The starting design is a 120-residue nanobody (VHH) that sits against a lumazine-binding protein from Alphaproteobacteria, with all three CDR loops touching a helix and the strands and loops beside it.

Target sequence: MTTSEHIAALTALVETYVMAMTRGDRPALERIFFGKASEVGHYEGELLWNSRDAFIAMCEDAADAETDPFWAISSVSVQGDIAMLHVENDWAGMRFDDFLTVLLHEGSWRIVSKVYRIR

Starting nanobody: EVQLVESGGGLVQPGRSLTLSCAASGFISALSIPGWYRQAPGKQRELVAAIVFGKTKYIDSVRGRFTISRDNAKNSIYLQMNSLRPEDTALYYCAREKKDYDLGTSEIYWGQGTQVTVSS

Computed backbone of the complex, before any changes:
Amino acid sequence: MTTSEHIAALTALVETYVMAMTRGDRPALERIFFGKASEVGHYEGELLWNSRDAFIAMCEDAADAETDPFWAISSVSVQGDIAMLHVENDWAGMRFDDFLTVLLHEGSWRIVSKVYRIR
Amino acid sequence: EVQLVESGGGLVQPGRSLTLSCAASGFISALSIPGWYRQAPGKQRELVAAIVFGKTKYIDSVRGRFTISRDNAKNSIYLQMNSLRPEDTALYYCAREKKDYDLGTSEIYWGQGTQVTVSS
Repeated sequence: MTTSEHIAALTALVETYVMAMTRGDRPALERIFFGKASEVGHYEGELLWNSRDAFIAMCEDAADAETDPFWAISSVSVQGDIAMLHVENDWAGMRFDDFLTVLLHEGSWRIVSKVYRIR
Repeated sequence: EVQLVESGGGLVQPGRSLTLSCAASGFISALSIPGWYRQAPGKQRELVAAIVFGKTKYIDSVRGRFTISRDNAKNSIYLQMNSLRPEDTALYYCAREKKDYDLGTSEIYWGQGTQVTVSS
């Protein structure tokens, strides 16, 4: 894949991620996160350290069928089969900075970890 | 230990308004779900309103009349009750539901309840 093709695939991943997170779309979140992925950050000042499945369960509780969430990719760094993404997005009425680490595995980019902060 | 103290209940005529307040003491996780429940005589306790990840939820019978809100600085939640009806008569409980998303369990902290009576 060219760098341009990787950027397109990673952009599609981010769109799926933001939409699935907003809609509480468990099948989509299970596809794009590795099973052992973690989601870690300070949520309103409290350290949270979630497994993938705990994170998905939170998204299901917060599911919103109406909102069209803001998102943007602030930076992308690609090295062969690994990448790091800085994504800005709205979720649950708050603005987040997400650092996503991703791995190209069996033809698909999948999230290994999410580290975030609330602005 | 977390303690929740409700206030603001009383006897009012139909069509009037009341504001319930609930102050919490002790540490409450940012993931806890604040809510108001009510229990009419002889009935099961039912959820009335909750704030779930910044989104307010209401049962149909109160939608448009009741508003849940919170003030994190005061560690408090509120229930503004407008256009009260006799069927709103109940003991109202403040609650905080702490979910453990890894275990799939939850624990609910309850207040003592504050009586709201709506009658002519």

Residues are numbered sequentially along each chain, without an antibody numbering scheme. All structures and outcomes here come from computed predictions of the interface, and none from measurement.

In CDR1, S29 and the backbone of A30 hydrogen-bond to target E46, while L31 rests against target Y43, L48 and M58. In CDR2, F53 lies among target Y43, M58, D61, A62 and W91, V52 touches target D61, and K55 forms a salt bridge with target D64. In CDR3, K99 pairs with target D61, and Y101 lies along target A54, A57, M58 and D61, hydrogen-bonding to the last. Its neighbour D102 hydrogen-bonds to target S51.

Each step applies one mutation to the incumbent, the best design so far, and is judged against it.

## Step 1: F53Y

F53Y leaves predicted affinity about the same, and the starting design remains the incumbent. Tyrosine keeps the contacts with target M58, A62 and W91 but loses those with Y43 and D61. New contacts appear nearby, including a hydrogen bond from binder K57 to the backbone of target A63, and these may offset the losses.

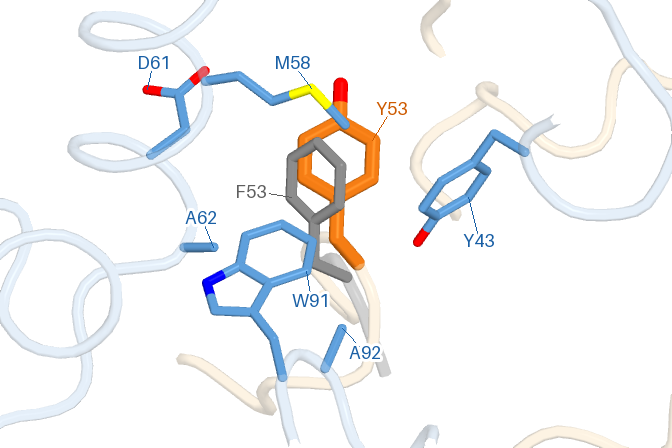
F53Y, with the old side chain in gray, the new one in orange, and target Y43, M58, D61, A62 and W91 in blue. The close-ups each come from a single predicted structure, whose polar contacts are dashed; the description keeps to bonds found in a majority of the models.

## Step 2: F53M

Predicted affinity decreases with F53M, so phenylalanine stays. Methionine reaches target M58, A62 and W91 and gives up Y43 and D61. Tyrosine has the same partners without the penalty, so the difference may lie in the broad face of an aromatic ring, or in the neighbouring contacts that methionine does not bring.

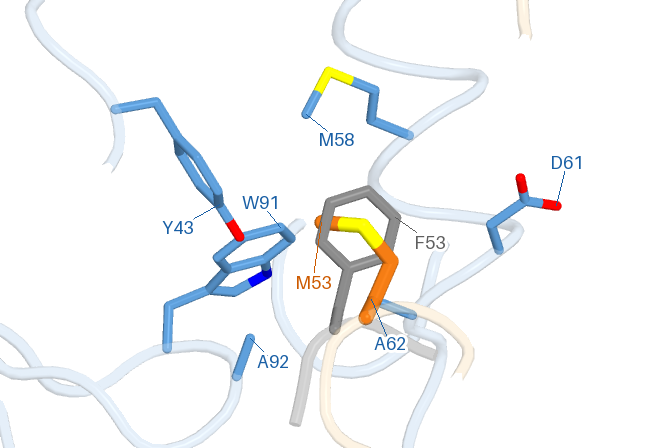
F53M among target Y43, M58, A62 and W91.

## Step 3: D102E

D102E increases predicted affinity and gives a new incumbent. Aspartate hydrogen-bonds to target S51. Glutamate keeps that bond, adds one to the backbone of the same serine and touches target A54. Since the charge is unchanged, the benefit probably comes from the reach of the extra methylene group.

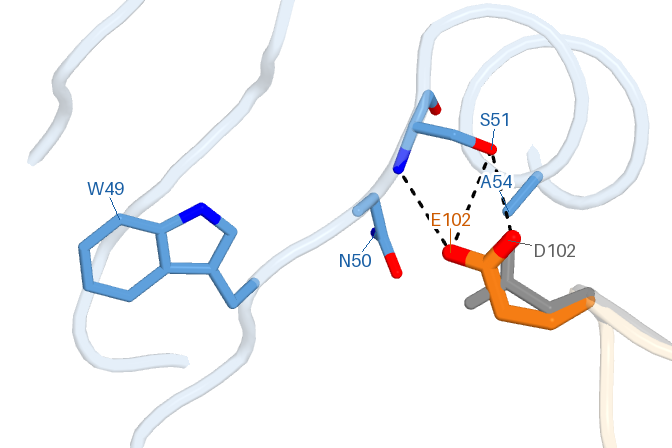
D102E beside target W49, N50, S51 and A54.

## Step 4: E102M

With E102M, predicted affinity holds roughly steady, and E102 is retained. Methionine gives up the hydrogen bonds to target S51 and lies against target N50, S51 and A54 instead. Packing appears able to substitute for polar bonds here, and both of the longer side chains reach target A54.

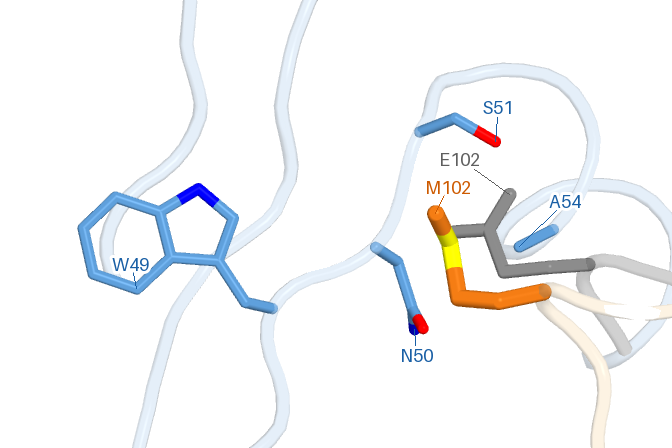
E102M beside target W49, N50, S51 and A54.

## Step 5: F53R

F53R causes a large decrease in predicted affinity and is dropped. Phenylalanine sits among target Y43, M58, D61, A62 and W91, whereas the arginine variant cannot be placed reliably on the target. There are no new contacts to interpret, but putting a charge into this mostly nonpolar patch is a plausible cost.

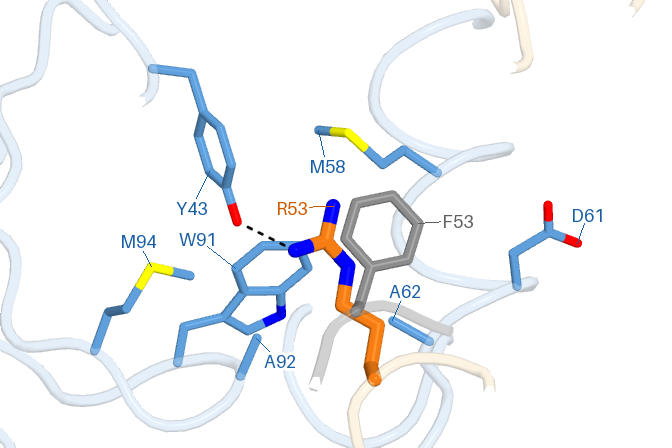
F53R with target Y43, M58, A62, W91 and M94.

## Step 6: A30H

Predicted affinity decreases with A30H, and the incumbent keeps alanine. A30 touches target Y43 and hydrogen-bonds through its backbone to target E46. Histidine loses both interactions and turns to target E44, leaning on it and bonding to its backbone. That seems a poor exchange for the link to E46.

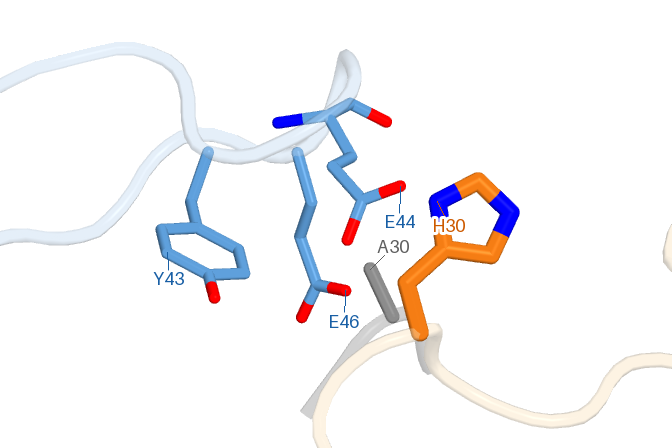
A30H next to target Y43, E44 and E46.

## Step 7: Y101R

Y101R decreases predicted affinity and is not kept. Arginine still runs along target A54, A57 and M58, and a salt bridge replaces the hydrogen bond to target D61. Elsewhere, binder N72 gains a hydrogen bond to target E44, while binder F53 loses touch with target D61. The charge pair apparently cannot make up for the fit of a rigid ring against the helix.

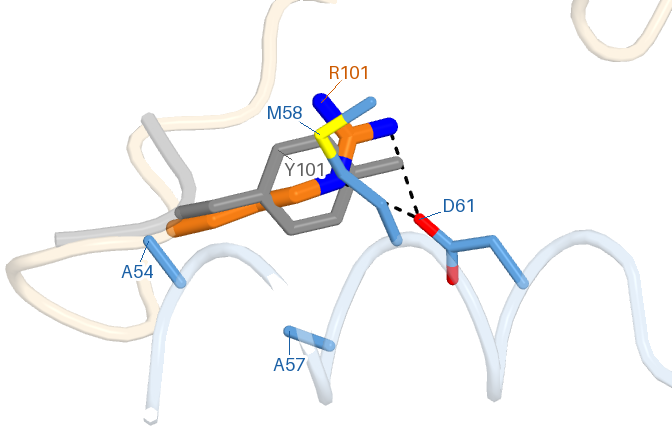
Y101R along target A54, A57, M58 and D61.

## Step 8: Y101K

Predicted affinity decreases sharply with Y101K, so tyrosine stays. The prediction yields no dependable arrangement of the complex to compare with tyrosine's contacts along the target helix. Lysine shares arginine's charge but lacks its flat guanidinium group, which may make it a still poorer substitute for a ring.

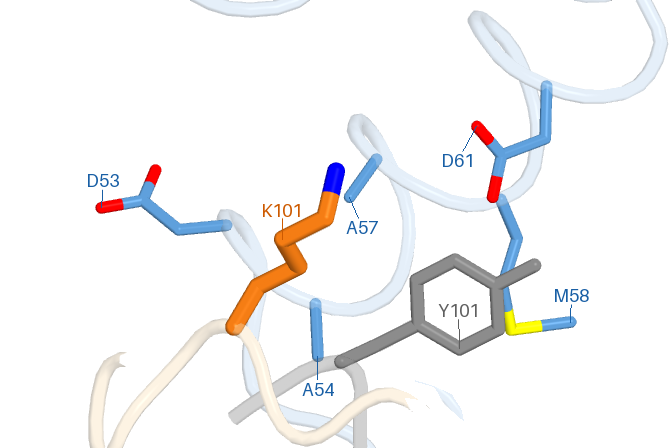
Y101K with target D53, A54, A57, M58 and D61.

## Step 9: Y101M

Y101M also brings a large decrease in predicted affinity and is discarded. Again the binder's placement is too uncertain for contacts to be read. Hydrophobicity alone does not seem sufficient here. Taken together, the substitutions suggest a need for a flat group that covers the target helix while also bonding to its D61.

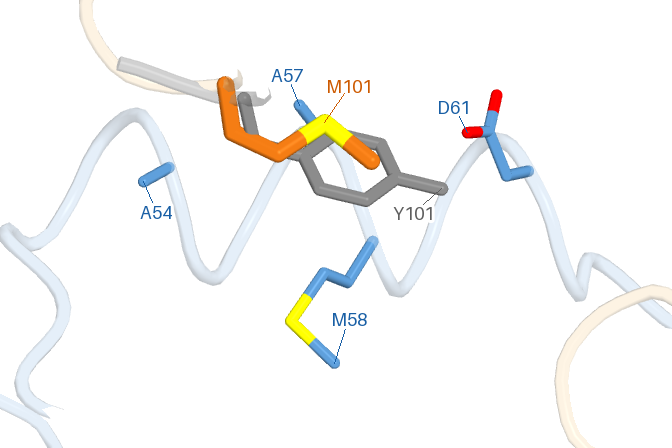
Y101M with target A54, A57, M58 and D61.

## Step 10: L31F

With L31F, predicted affinity decreases, and leucine is retained. Leucine touches target Y43, L48 and M58, while phenylalanine keeps only L48 and M58. The larger side chain thus loses a partner, which suggests that shape matters more than added hydrophobic bulk at this spot.

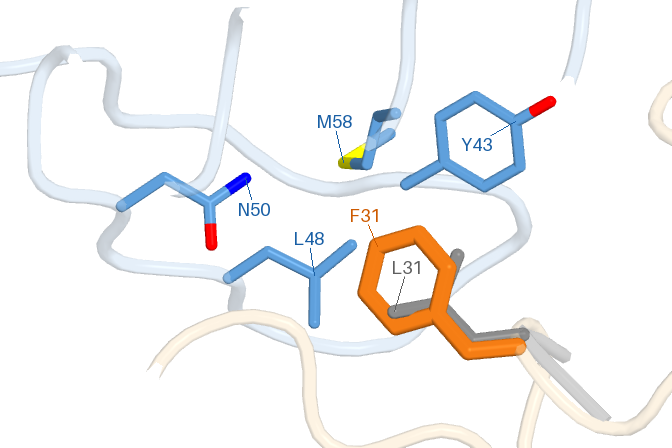
L31F near target Y43, L48, N50 and M58.

## Step 11: L31W

L31W likewise decreases predicted affinity and is set aside. Tryptophan keeps target Y43 and L48 and adds packing and a hydrogen bond with target E46, but it loses target M58. Binder A30 also picks up target E44. Neither aromatic replacement spans target Y43 and M58 as leucine does, which may be why both fall short.

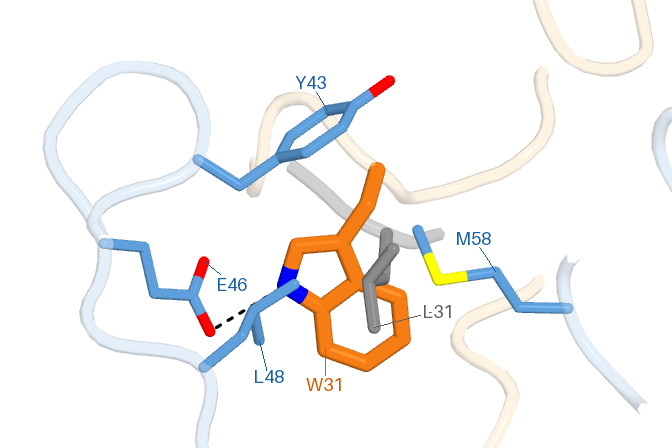
L31W near target Y43, E46, L48 and M58.

## Step 12: V52R

V52R makes little difference to predicted affinity, so the incumbent stands. Valine only grazes target D61, and arginine forms a salt bridge with it, while binder F53 loses its contact with target Y43. The gain and loss may cancel. Target D61 is also already engaged by binder K99 and Y101, so another partner may add little.

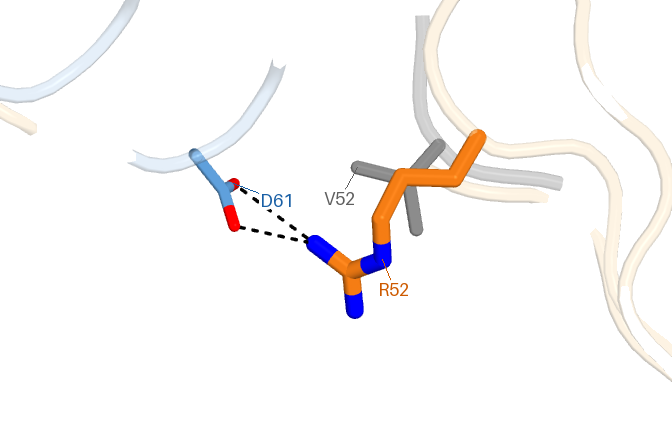
V52R beside target D61.

## Step 13: A30P

A decrease in predicted affinity follows A30P, and alanine stays. Proline rests against target E44 and E46, but the contact with target Y43 and the backbone hydrogen bond to E46 are gone. Proline has no backbone NH to donate, so, as with histidine, the missing polar link to E46 is a likely cause.

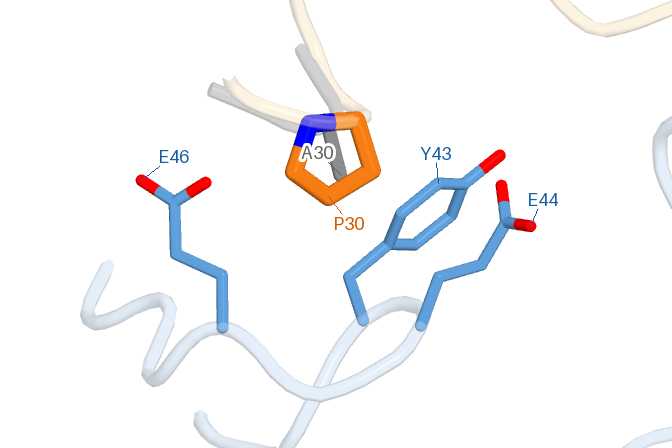
A30P next to target Y43, E44 and E46.

## Step 14: F53N

F53N decreases predicted affinity by a wide margin and is rejected. Asparagine touches target A62 and hydrogen-bonds to its backbone, but leaves target Y43, M58, D61 and W91. Binder A30 gains a contact with target E44. A small polar side chain seems unable to replace the ring's hydrophobic packing.

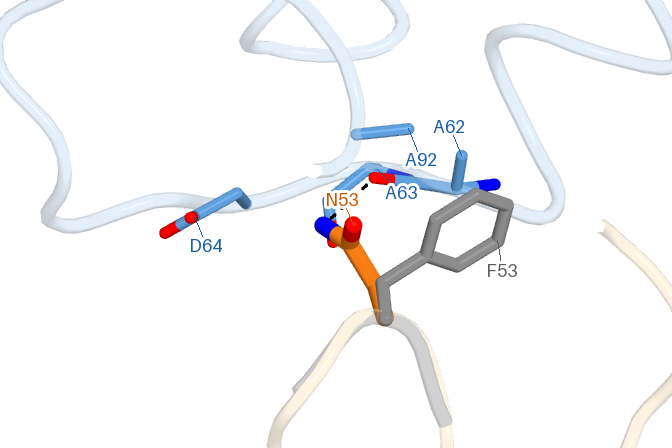
F53N, with the old binder laid onto the new pose, near target A62, A63, D64 and A92.

## Step 15: K55I

Predicted affinity increases with K55I, which joins D102E in the incumbent. The salt bridge to target D64 gives way to a nonpolar contact with target A92. Around it, binder V52 gains target A62, binder G54 forms a backbone-to-backbone hydrogen bond with target A92, and binder K57 bonds to the backbone of target D61. Binder F53 loses its contact with D61. The gain probably reflects a closer seating of CDR2 as a whole, worth more than the lost charge pair.

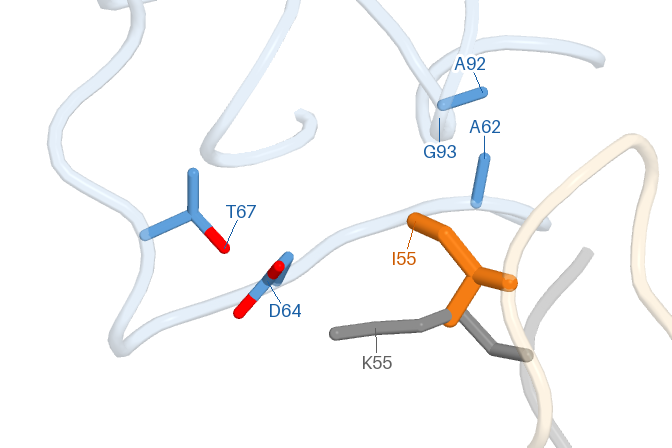
K55I among target A62, D64, T67, A92 and G93.

## Step 16: F53G

F53G decreases predicted affinity and is not carried forward. Phenylalanine presses against target Y43, M58, A62 and W91, whereas glycine only brushes Y43, A92 and M94. A salt bridge between binder R70 and target E44 is also lost. Removing the ring presumably leaves the hydrophobic patch unfilled. The penalty is milder than with arginine or asparagine, perhaps because no polar side chain is introduced, though the incumbent also differs.

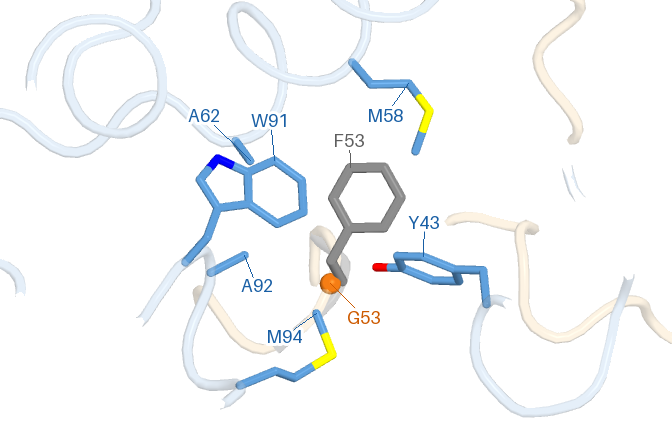
F53G among target Y43, M58, A62, W91, A92 and M94.

## Step 17: K99I

Under K99I, predicted affinity decreases, so lysine remains. The salt bridge to target D61 shrinks to a glancing contact. Unlike the isoleucine at binder position 55, this one finds no new nonpolar partner, which probably leaves the lost charge pair uncompensated.

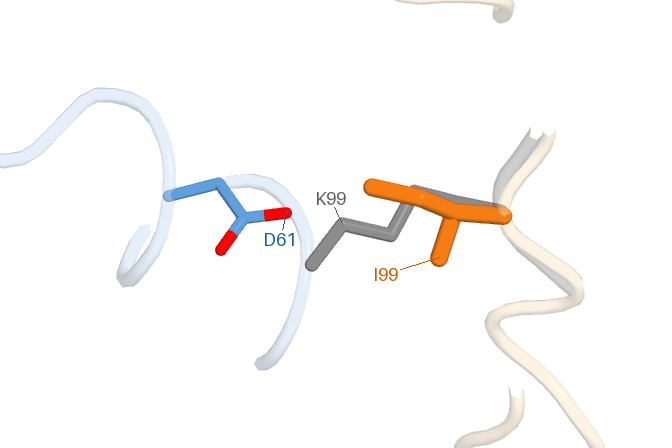
K99I beside target D61.

## Step 18: A30R

Predicted affinity is essentially unchanged by A30R, and the incumbent keeps A30. Alanine now touches target Y43 and E44 as well as bonding through its backbone to target E46. Arginine lies against all of these and replaces the backbone bond with a salt bridge to E46. Keeping a polar link to that glutamate may be why it is tolerated where histidine and proline are not.

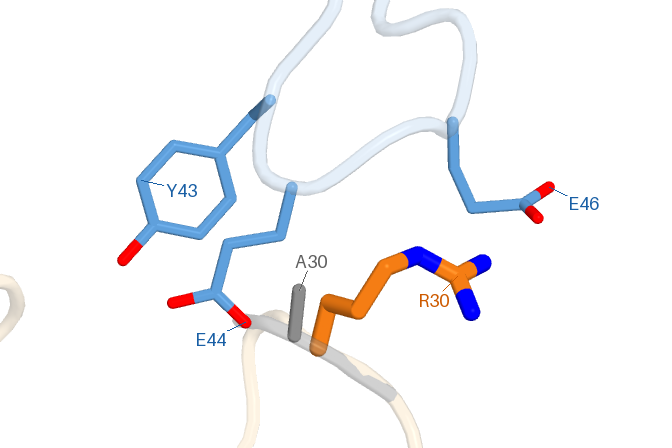
A30R next to target Y43, E44 and E46.

## Step 19: G54R

G54R increases predicted affinity and enters the incumbent. Arginine preserves glycine's backbone hydrogen bond with target A92, stretches over target G93 and M94, and forms a salt bridge with target E44, which binder R70 gives up. Binder F53 also gains target A92 and M94. Because one salt bridge replaces another, the added packing may account for much of the improvement.

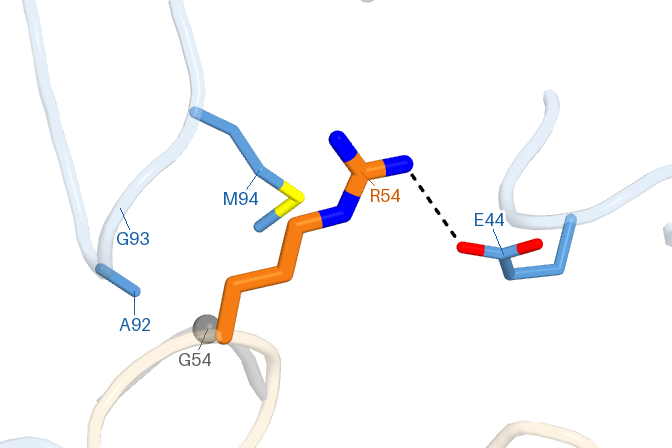
G54R among target E44, A92, G93 and M94.

## The resulting design

The best design overall is G54R/K55I/D102E. Its predicted affinity is far higher than that of the starting design, and its interface is modelled with confidence.

Final nanobody: EVQLVESGGGLVQPGRSLTLSCAASGFISALSIPGWYRQAPGKQRELVAAIVFRITKYIDSVRGRFTISRDNAKNSIYLQMNSLRPEDTALYYCAREKKDYELGTSEIYWGQGTQVTVSS

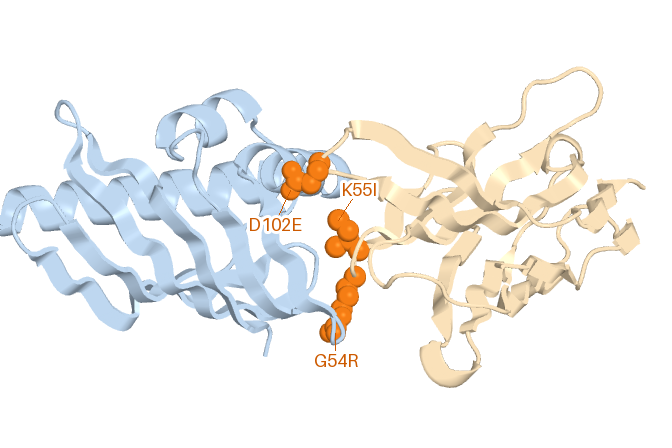
The whole final complex, with the target in pale blue, the binder in pale orange and the side chains of G54R/K55I/D102E as orange spheres.

## What this target wants from a binder

The predictions favor a closely fitted hydrophobic core around target M58, carried by binder positions 31, 53 and 101. Position 31 does best with leucine, which bridges target Y43, L48 and M58. Position 53 wants an aromatic ring against target M58, A62 and W91, with phenylalanine and tyrosine about equal. Position 101 prefers tyrosine, lying along the helix and bonding to target D61.

Around this core, they favor polar partners for the target's acidic residues: lysine at binder position 99 for target D61, arginine at 54 for target E44, and alanine or arginine at 30 to keep a bond to target E46. The improvements all come at the rim. Isoleucine at 55 and arginine at 54 engage the target's A92 to M94 stretch, while at 102 a longer side chain, glutamate or about equally methionine, reaches both target S51 and A54.

The predictions disfavor removing the rings at binder positions 53 and 101, placing a large aromatic at 31, breaking the polar link from 30 to target E46, and trading K99 for isoleucine. A salt bridge alone is no assurance of higher predicted affinity: arginine at 52 or 101 makes one with target D61 without benefit, and position 55 does better by giving one up for packing.